Nanobody variants against a Mycolicibacterium three-helix bundle protein

The target was a three-helix bundle dimerization domain-containing protein from Mycolicibacterium.

Target sequence: MVGISEEVMMDEVLARLSAAYPETSADAVAGCVRRAQERFESSPIREFVPLLVERRARAELSGPVAVPV

Starting nanobody, numbered sequentially: EVQLVESGGGLVQPGGSLRLSCAASGFSSSYDDDYWVRQAPGKGLEWVSEISDEGGETKYPDSVKGRFTISRDNAKNTLYLQMNSLRPEDTAVYYCAKEIIGEGGLVFAYRGQGTLVTVSS

The predicted pose of the binder on its target:
């Protein structure tokens, strides 16, 4: 992957998750993404981080733990 | 020192099967989730499979569901991907990825160097 920044990839993650969970408020989706991102803040290997953030956020949005509406 | 080493890639005909392995070493913390991720030539990273630490639940995208199976042998600290009914579009470098839970709940992501799978007649 050449030329795509982590920031751009995170914006794409947010867009995909918002589209996938239309009944969840935009703020709640953004919160899930931000919480996942913060967990990876010290990870030295960054190229997989956006993909892993998406997987964790999707699990939170779909899991047994209630998400705010 | 954390190391992940993928193996089992190679050239296979459409309809064939391969089993990928990911041997992990150097870990001193517990895992959270394990993943297989692939990158086709000239394309971005694509999530292929994951297995959760909690309950061992497995998940797959529709593109591989029913054909690929992720498994884990905790005694050997090894992650597997069984790939059946391979198609030319499965051609990619396959990486394992592991998440390590560190101090304060921080997550450290690691991946190996990758193993090449080529599906061609």
């Amino acid at each position: 992957m050449v030329g795509i920044s982590e920031e751009v990839m995170m914006d794409e993650v947010l867009a995909r998750l918002s589209a996938a969970y239309p009944e969840t408020s935009a703020d709640a989706v953004a919160g899930c993404v931000r919480r996942a991102q913060e967990r990876f803040e010290s990870s030295p290997i960054r190229e997989f981080v956006p993909l892993l953030v998406e997987r964790r956020a999707r699990a939170e949005l779909s899991g047994p733990v209630a998400v705010p509406v | 020192e954390v190391q992940l080493v993928e193996s089992g890639g190679g050239l296979v005909q459409p309809g064939g099967s391969l089993r990928l392995s990911c041997a992990a070493s150097g870990f001193s913390s517990s895992y959270d989730d394990d993943y297989w991720v692939r990158q086709a030539p000239g394309k971005g990273l694509e999530w292929v499979s994951e297995i959760s630490d909690e309950g061992g639940e497995t998940k797959y995208p529709d593109s591989v569901k029913g054909r690929f199976t992720i498994s884990r042998d905790n005694a050997k600290n090894t992650l597997y991907l069984q790939m059946n009914s391979l198609r030319p579009e499965d051609t990619a470098v396959y990486y394992c990825a592991k998440e390590i839970i560190g101090e304060g709940g921080l997550v450290f992501a690691y991946r190996g160097q990758g193993t090449l799978v080529t599906v061609s007649s």

All structures and binding effects were computed estimates that await experimental confirmation.

Step 1. The first replacement was A to I at position 109 in the binder's CDR3, where alanine touched target F40 and hydrogen-bonded through its backbone to target S43. Predicted binding was on par with that of the parent (the best design so far), which was retained. Isoleucine added target V49 and L52, but lost contacts between binder G105 and L106 and target R39 may have offset this.

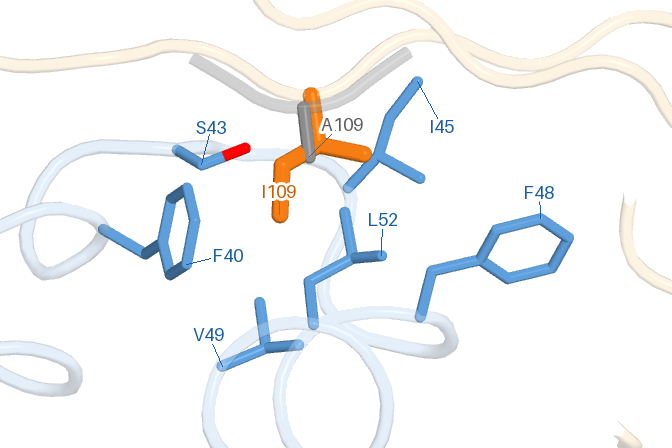
A to I at position 109, with the old side chain gray, the new one orange and target residues, including F40, V49 and L52, blue. Each close-up shows one of several predicted models, with close polar atoms joined by dashes; the discussion ignores those that don't recur across predictions.

Step 2. V to L at position 107 altered a CDR3 residue that lay against target R39 and F40 and paired backbones with the former. Modelled binding moved upward, and the variant became the parent. Leucine kept these contacts and reached target R56, so its extra length probably buried more surface between the arginines.

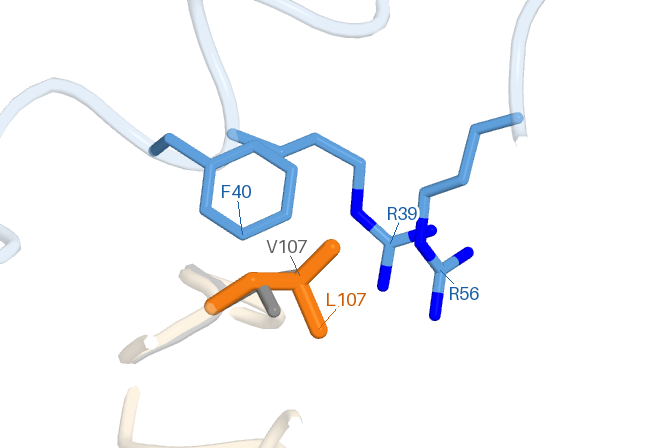
V to L at position 107, beside target R39, F40 and R56.

Step 3. Four replacements were combined: E to Y at position 50 in CDR2 and, in CDR3, E to H at 99, L to V at 106 and F to I at 108. The glutamates had formed salt bridges with target R55 and R56, respectively, while L106 touched target R39 and F108 covered target S42 to P44. Predicted affinity sank far below the parent's, and the set was discarded. No reliable pose emerged, possibly because both arginines lost an acidic partner.

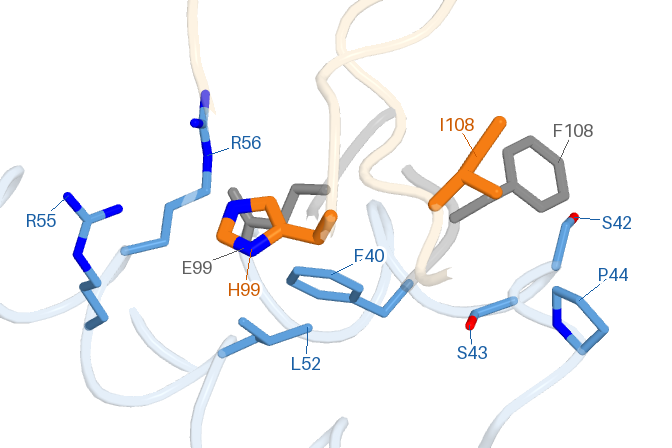
E to H at position 99 and F to I at 108, near target F40, P44 and R56.

Step 4. L to K at position 106, where leucine rested on target R39, yielded a binder expected to grip about as firmly as the parent, which stayed. Lysine formed a salt bridge with target E41 instead, apparently an even trade.

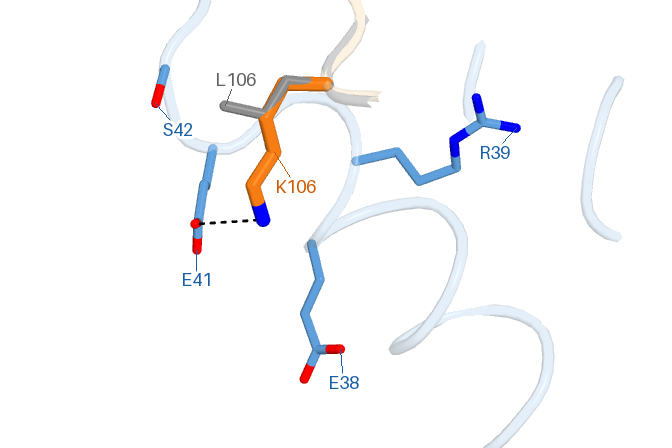
L to K at position 106, beside target R39 and E41.

Step 5. L to D at position 107 put an acid where leucine met target R39, F40 and R56. In brief, the prediction was far worse, and leucine remained. The complex could not be modelled with confidence, which suggested that this site needed nonpolar packing despite its flanking positive charges.

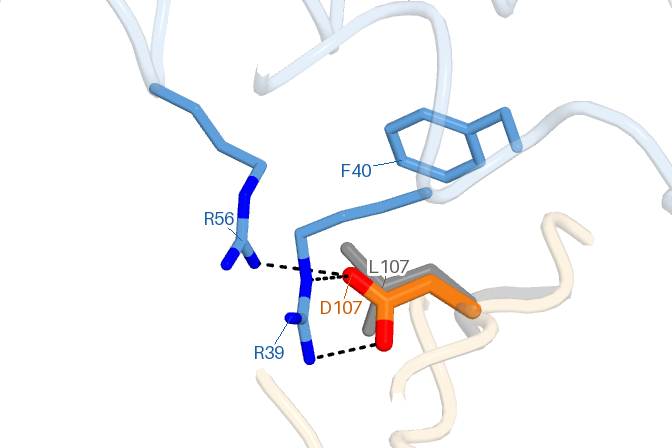
L to D at position 107, beside target R39, F40 and R56.

Step 6. A to L at position 109 again enlarged the alanine beside target F40 and S43. Computed binding was weaker than the parent's, so alanine was kept. Leucine reached target L52, while binder E99 lost that contact and its salt bridge to target R56. Since isoleucine had been tolerated, shape probably mattered more than size.

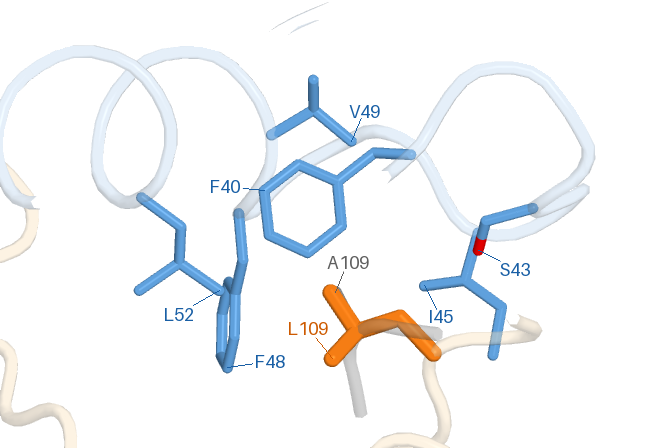
A to L at position 109, near target F40, S43 and L52.

Step 7. Y to K at position 35 in CDR1 accompanied L to W at 107, F to Y at 108 and A to V at 109. Y35 had touched target L52 and R55, and the others target R39, F40, S42 to P44 and R56. Modelled binding moved downward, and the parent stood. K35 sat near the like-charged target R56, and W107 lost the backbone pairing with target R39. Either may have contributed.

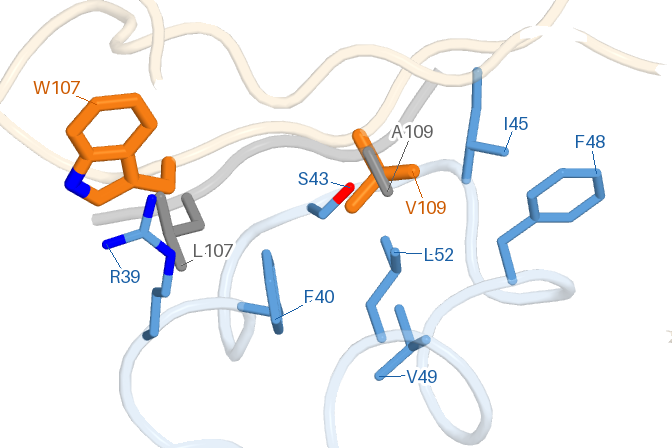
A to V at position 109 and L to W at 107, near target R39, F40 and L52.

Step 8. G to K at position 102 changed a CDR3 residue with no persistent target contact. Predicted affinity rose above the parent's, and the replacement was carried forward. Lysine made no lasting contact either, so the contacts did not explain the gain.

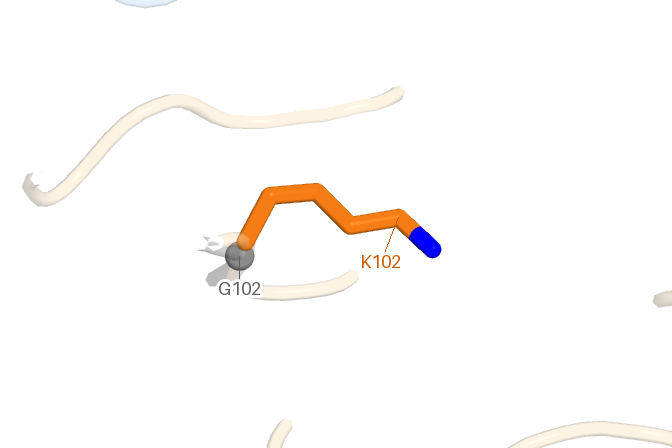
G to K at position 102, with no target residue close enough to draw.

Step 9. L to K at position 106, next to target R39, was repeated on the new parent. The modelled grip was about as firm as before, and the parent was unchanged. Lysine bridged to target E41 and hydrogen-bonded to the backbone of target E38, perhaps only compensating for the lost leucine packing.

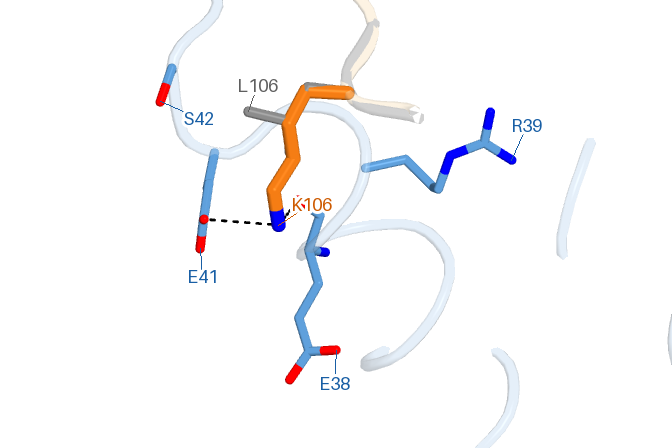
L to K at position 106, beside target E38, R39 and E41.

Step 10. CDR3 received A to M at position 97, L to W at 106, L to S at 107 and Y to L at 110. A97 had touched target F48, both leucines target R39, L107 also target F40 and R56, and Y110 target I45. The computed verdict was far worse, and none was kept. S107 fell short of target R56, L110 only grazed target I45, and binder A109 left target F40. These losses plausibly outweighed M97's new contact with target L52.

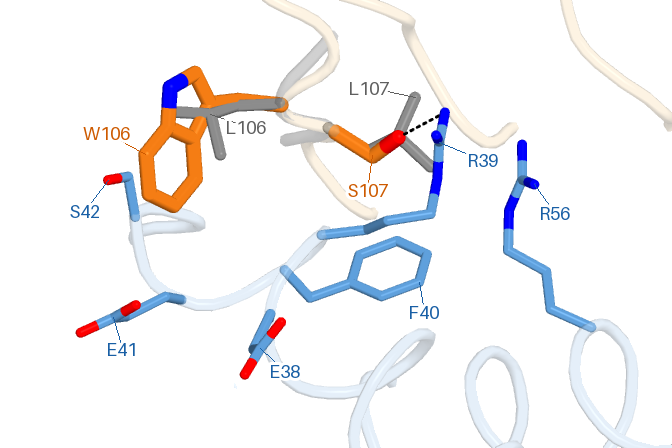
L to S at position 107 and L to W at 106, near target R39, F40, S42 and R56.

Step 11. E to P at position 50 and K to A at 59, both in CDR2, joined F to R at 108 and Y to V at 110. E50 had bridged to target R55, with K59 nearby, and the aromatics had covered target S42 to I45. Predicted binding was much weaker than that of the parent, which remained. Both CDR2 positions disengaged, R108 kept only target P44, and V110 scarcely reached target I45. The lost salt bridge and reduced packing were both possible causes.

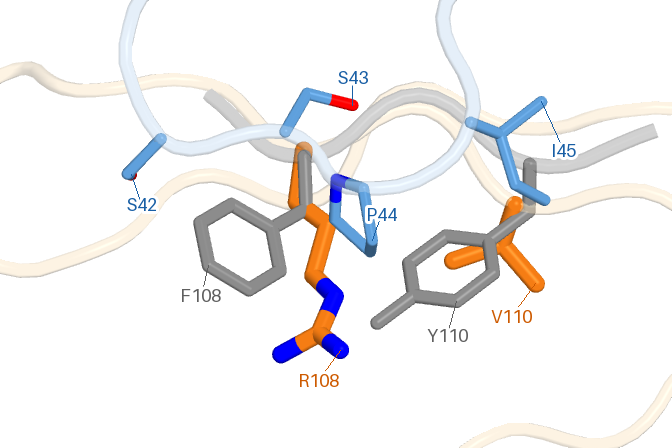
F to R at position 108 and Y to V at 110, along target S42 to I45.

Step 12. Y to G at position 110 removed the ring lying against target I45. Modelled binding moved sharply downward, and tyrosine was retained. No dependable pose was found; lost packing or a more flexible CDR3 base could have been responsible.

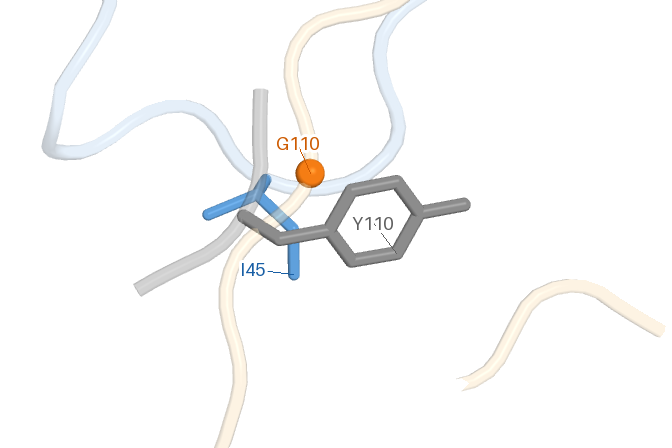
Y to G at position 110, beside target I45.

Step 13. L to N at position 107 placed a similarly sized polar residue among target R39, F40 and R56. Expected affinity fell far below the parent's, and the variant was dropped. Asparagine kept the backbone pairing and added a hydrogen bond to target R39 but missed target R56, again suggesting that nonpolar packing mattered more.

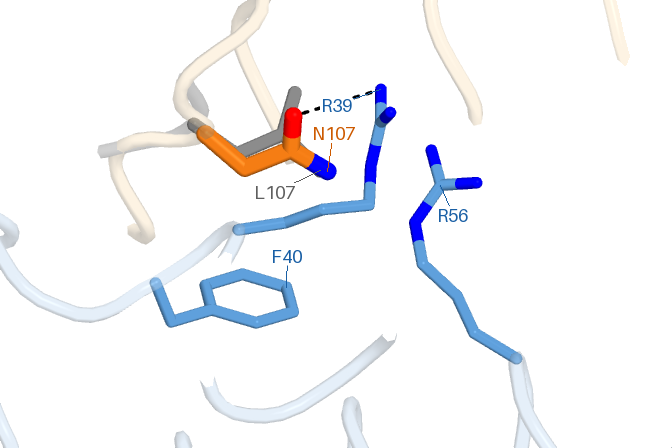
L to N at position 107, beside target R39, F40 and R56.

Step 14. F to D at position 108 removed the ring spanning target S42, S43 and P44. The resulting binder was predicted to hold about as firmly as the parent, which was kept. Aspartate touched only target P44, implying that the ring's wider coverage was dispensable.

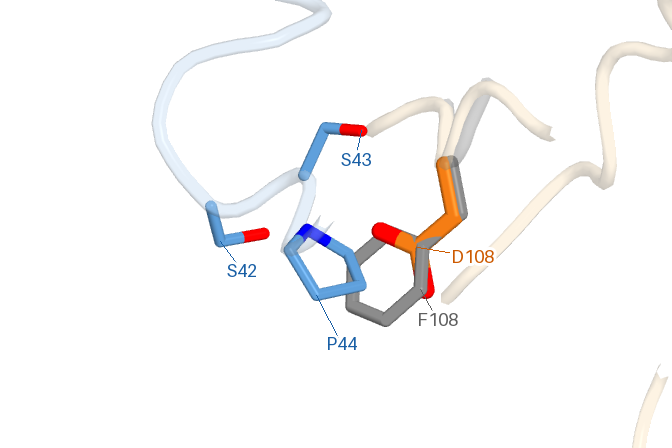
F to D at position 108, beside target S42, S43 and P44.

Step 15. A to F at position 97 enlarged a residue facing target F48. In short, the prediction was much worse, and alanine stayed. Phenylalanine gained no new partner, while binder W47 lost target L51 and binder A109 lost target F40, as though the ring had wedged the surfaces apart.

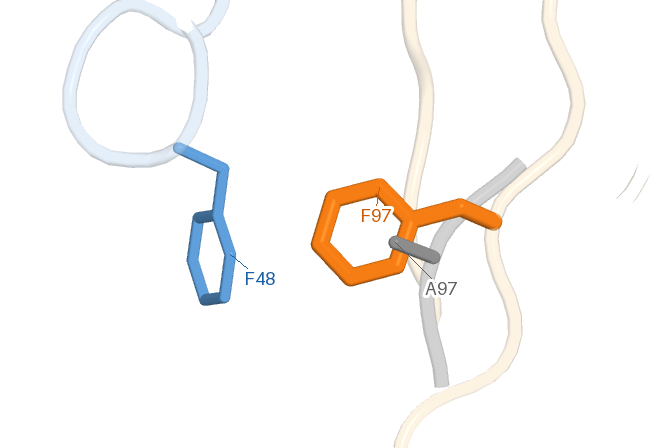
A to F at position 97, beside target F48.

Step 16. Y to S at position 31 and D to I at 33, CDR1 sites without stable target contacts, were combined with L to K at 106 and F to D at 108, which had touched target R39 and S42 to P44. Computed binding was stronger, and this variant became the parent. K106 engaged target E38, R39 and E41, D108 touched target P44, I33 brushed target R56, and S31 stayed unengaged. Each CDR3 replacement had been neutral alone, so the gain presumably arose from CDR1 or from the combination.

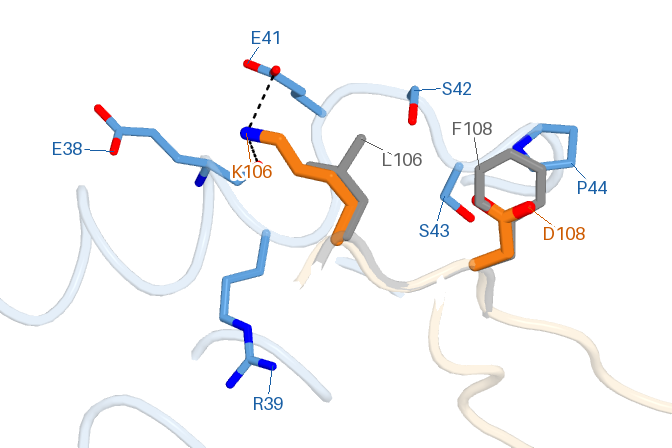
L to K at position 106 and F to D at 108, near target E38, R39, E41 and P44.

Step 17. L to H at position 107 brought a polar ring to the site between target R39, F40 and R56. Binding moved downward in the model, and leucine was retained. Histidine preserved the backbone pairing but, like asparagine, missed target R56, which also lost its salt bridge with binder D32. Poorer nonpolar packing was again a likely cause.

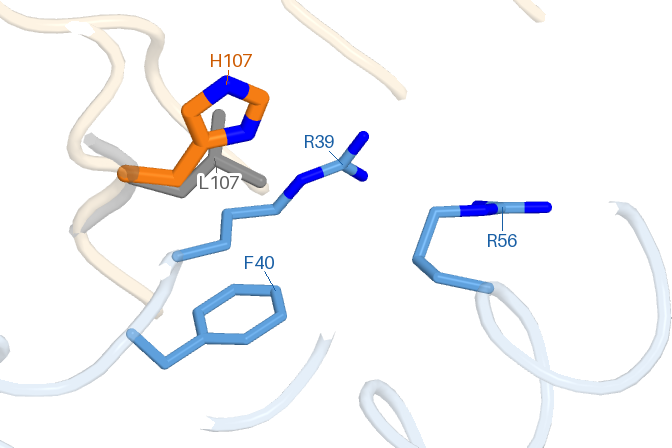
L to H at position 107, beside target R39, F40 and R56.

Step 18. Y to G at position 35 deleted the side chain resting on target L52 and R55. Predicted affinity dropped far below the parent's, and the replacement was rejected. Glycine held no stable contact. Binder W47, E50 and E99 picked up packing on those two target residues, apparently too little to replace the ring.

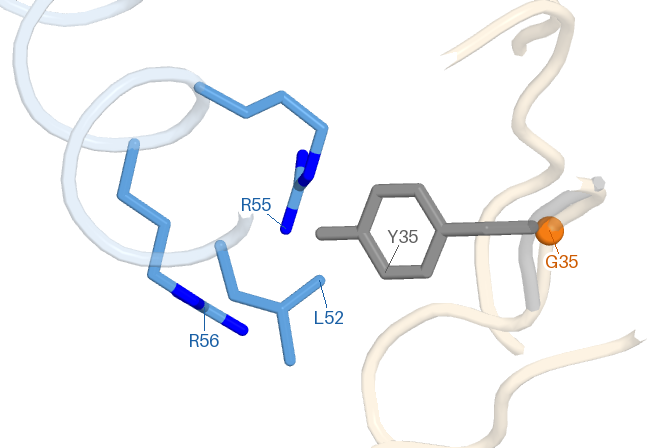
Y to G at position 35, near target L52, R55 and R56.

The best design came from step 16 and carried S31, I33, K102, K106, L107 and D108. It was predicted to bind far better than the starting nanobody, with moderate confidence in the modelled interface.

Final sequence: EVQLVESGGGLVQPGGSLRLSCAASGFSSSSDIDYWVRQAPGKGLEWVSEISDEGGETKYPDSVKGRFTISRDNAKNTLYLQMNSLRPEDTAVYYCAKEIIKEGGKLDAYRGQGTLVTVSS

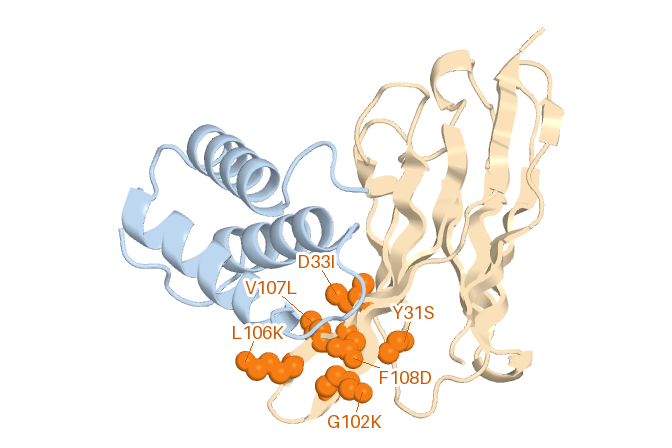
The final complex, with the target pale blue, the binder pale orange and side chains that differ from the start as orange spheres.

Overall, the predictions favored a binder that paired backbones with target R39 and set leucine at position 107 among target R39, F40 and R56. They also favored tyrosine at 35 against target L52 and R55, tyrosine at 110 against target I45, and a small residue at 97 against target F48. Framework residues V37, L45, W47 and Y95, never varied, covered target F48 and L51, while binder D32, E50 and E99 supplied acidic partners for target R55 and R56. Position 106 tolerated lysine, 108 aspartate and 109 isoleucine, and lysine at 102 helped without an evident contact. The predictions disfavored polar or acidic residues at 107, a bulky ring at 97, leucine at 109, and glycine at 35 or 110.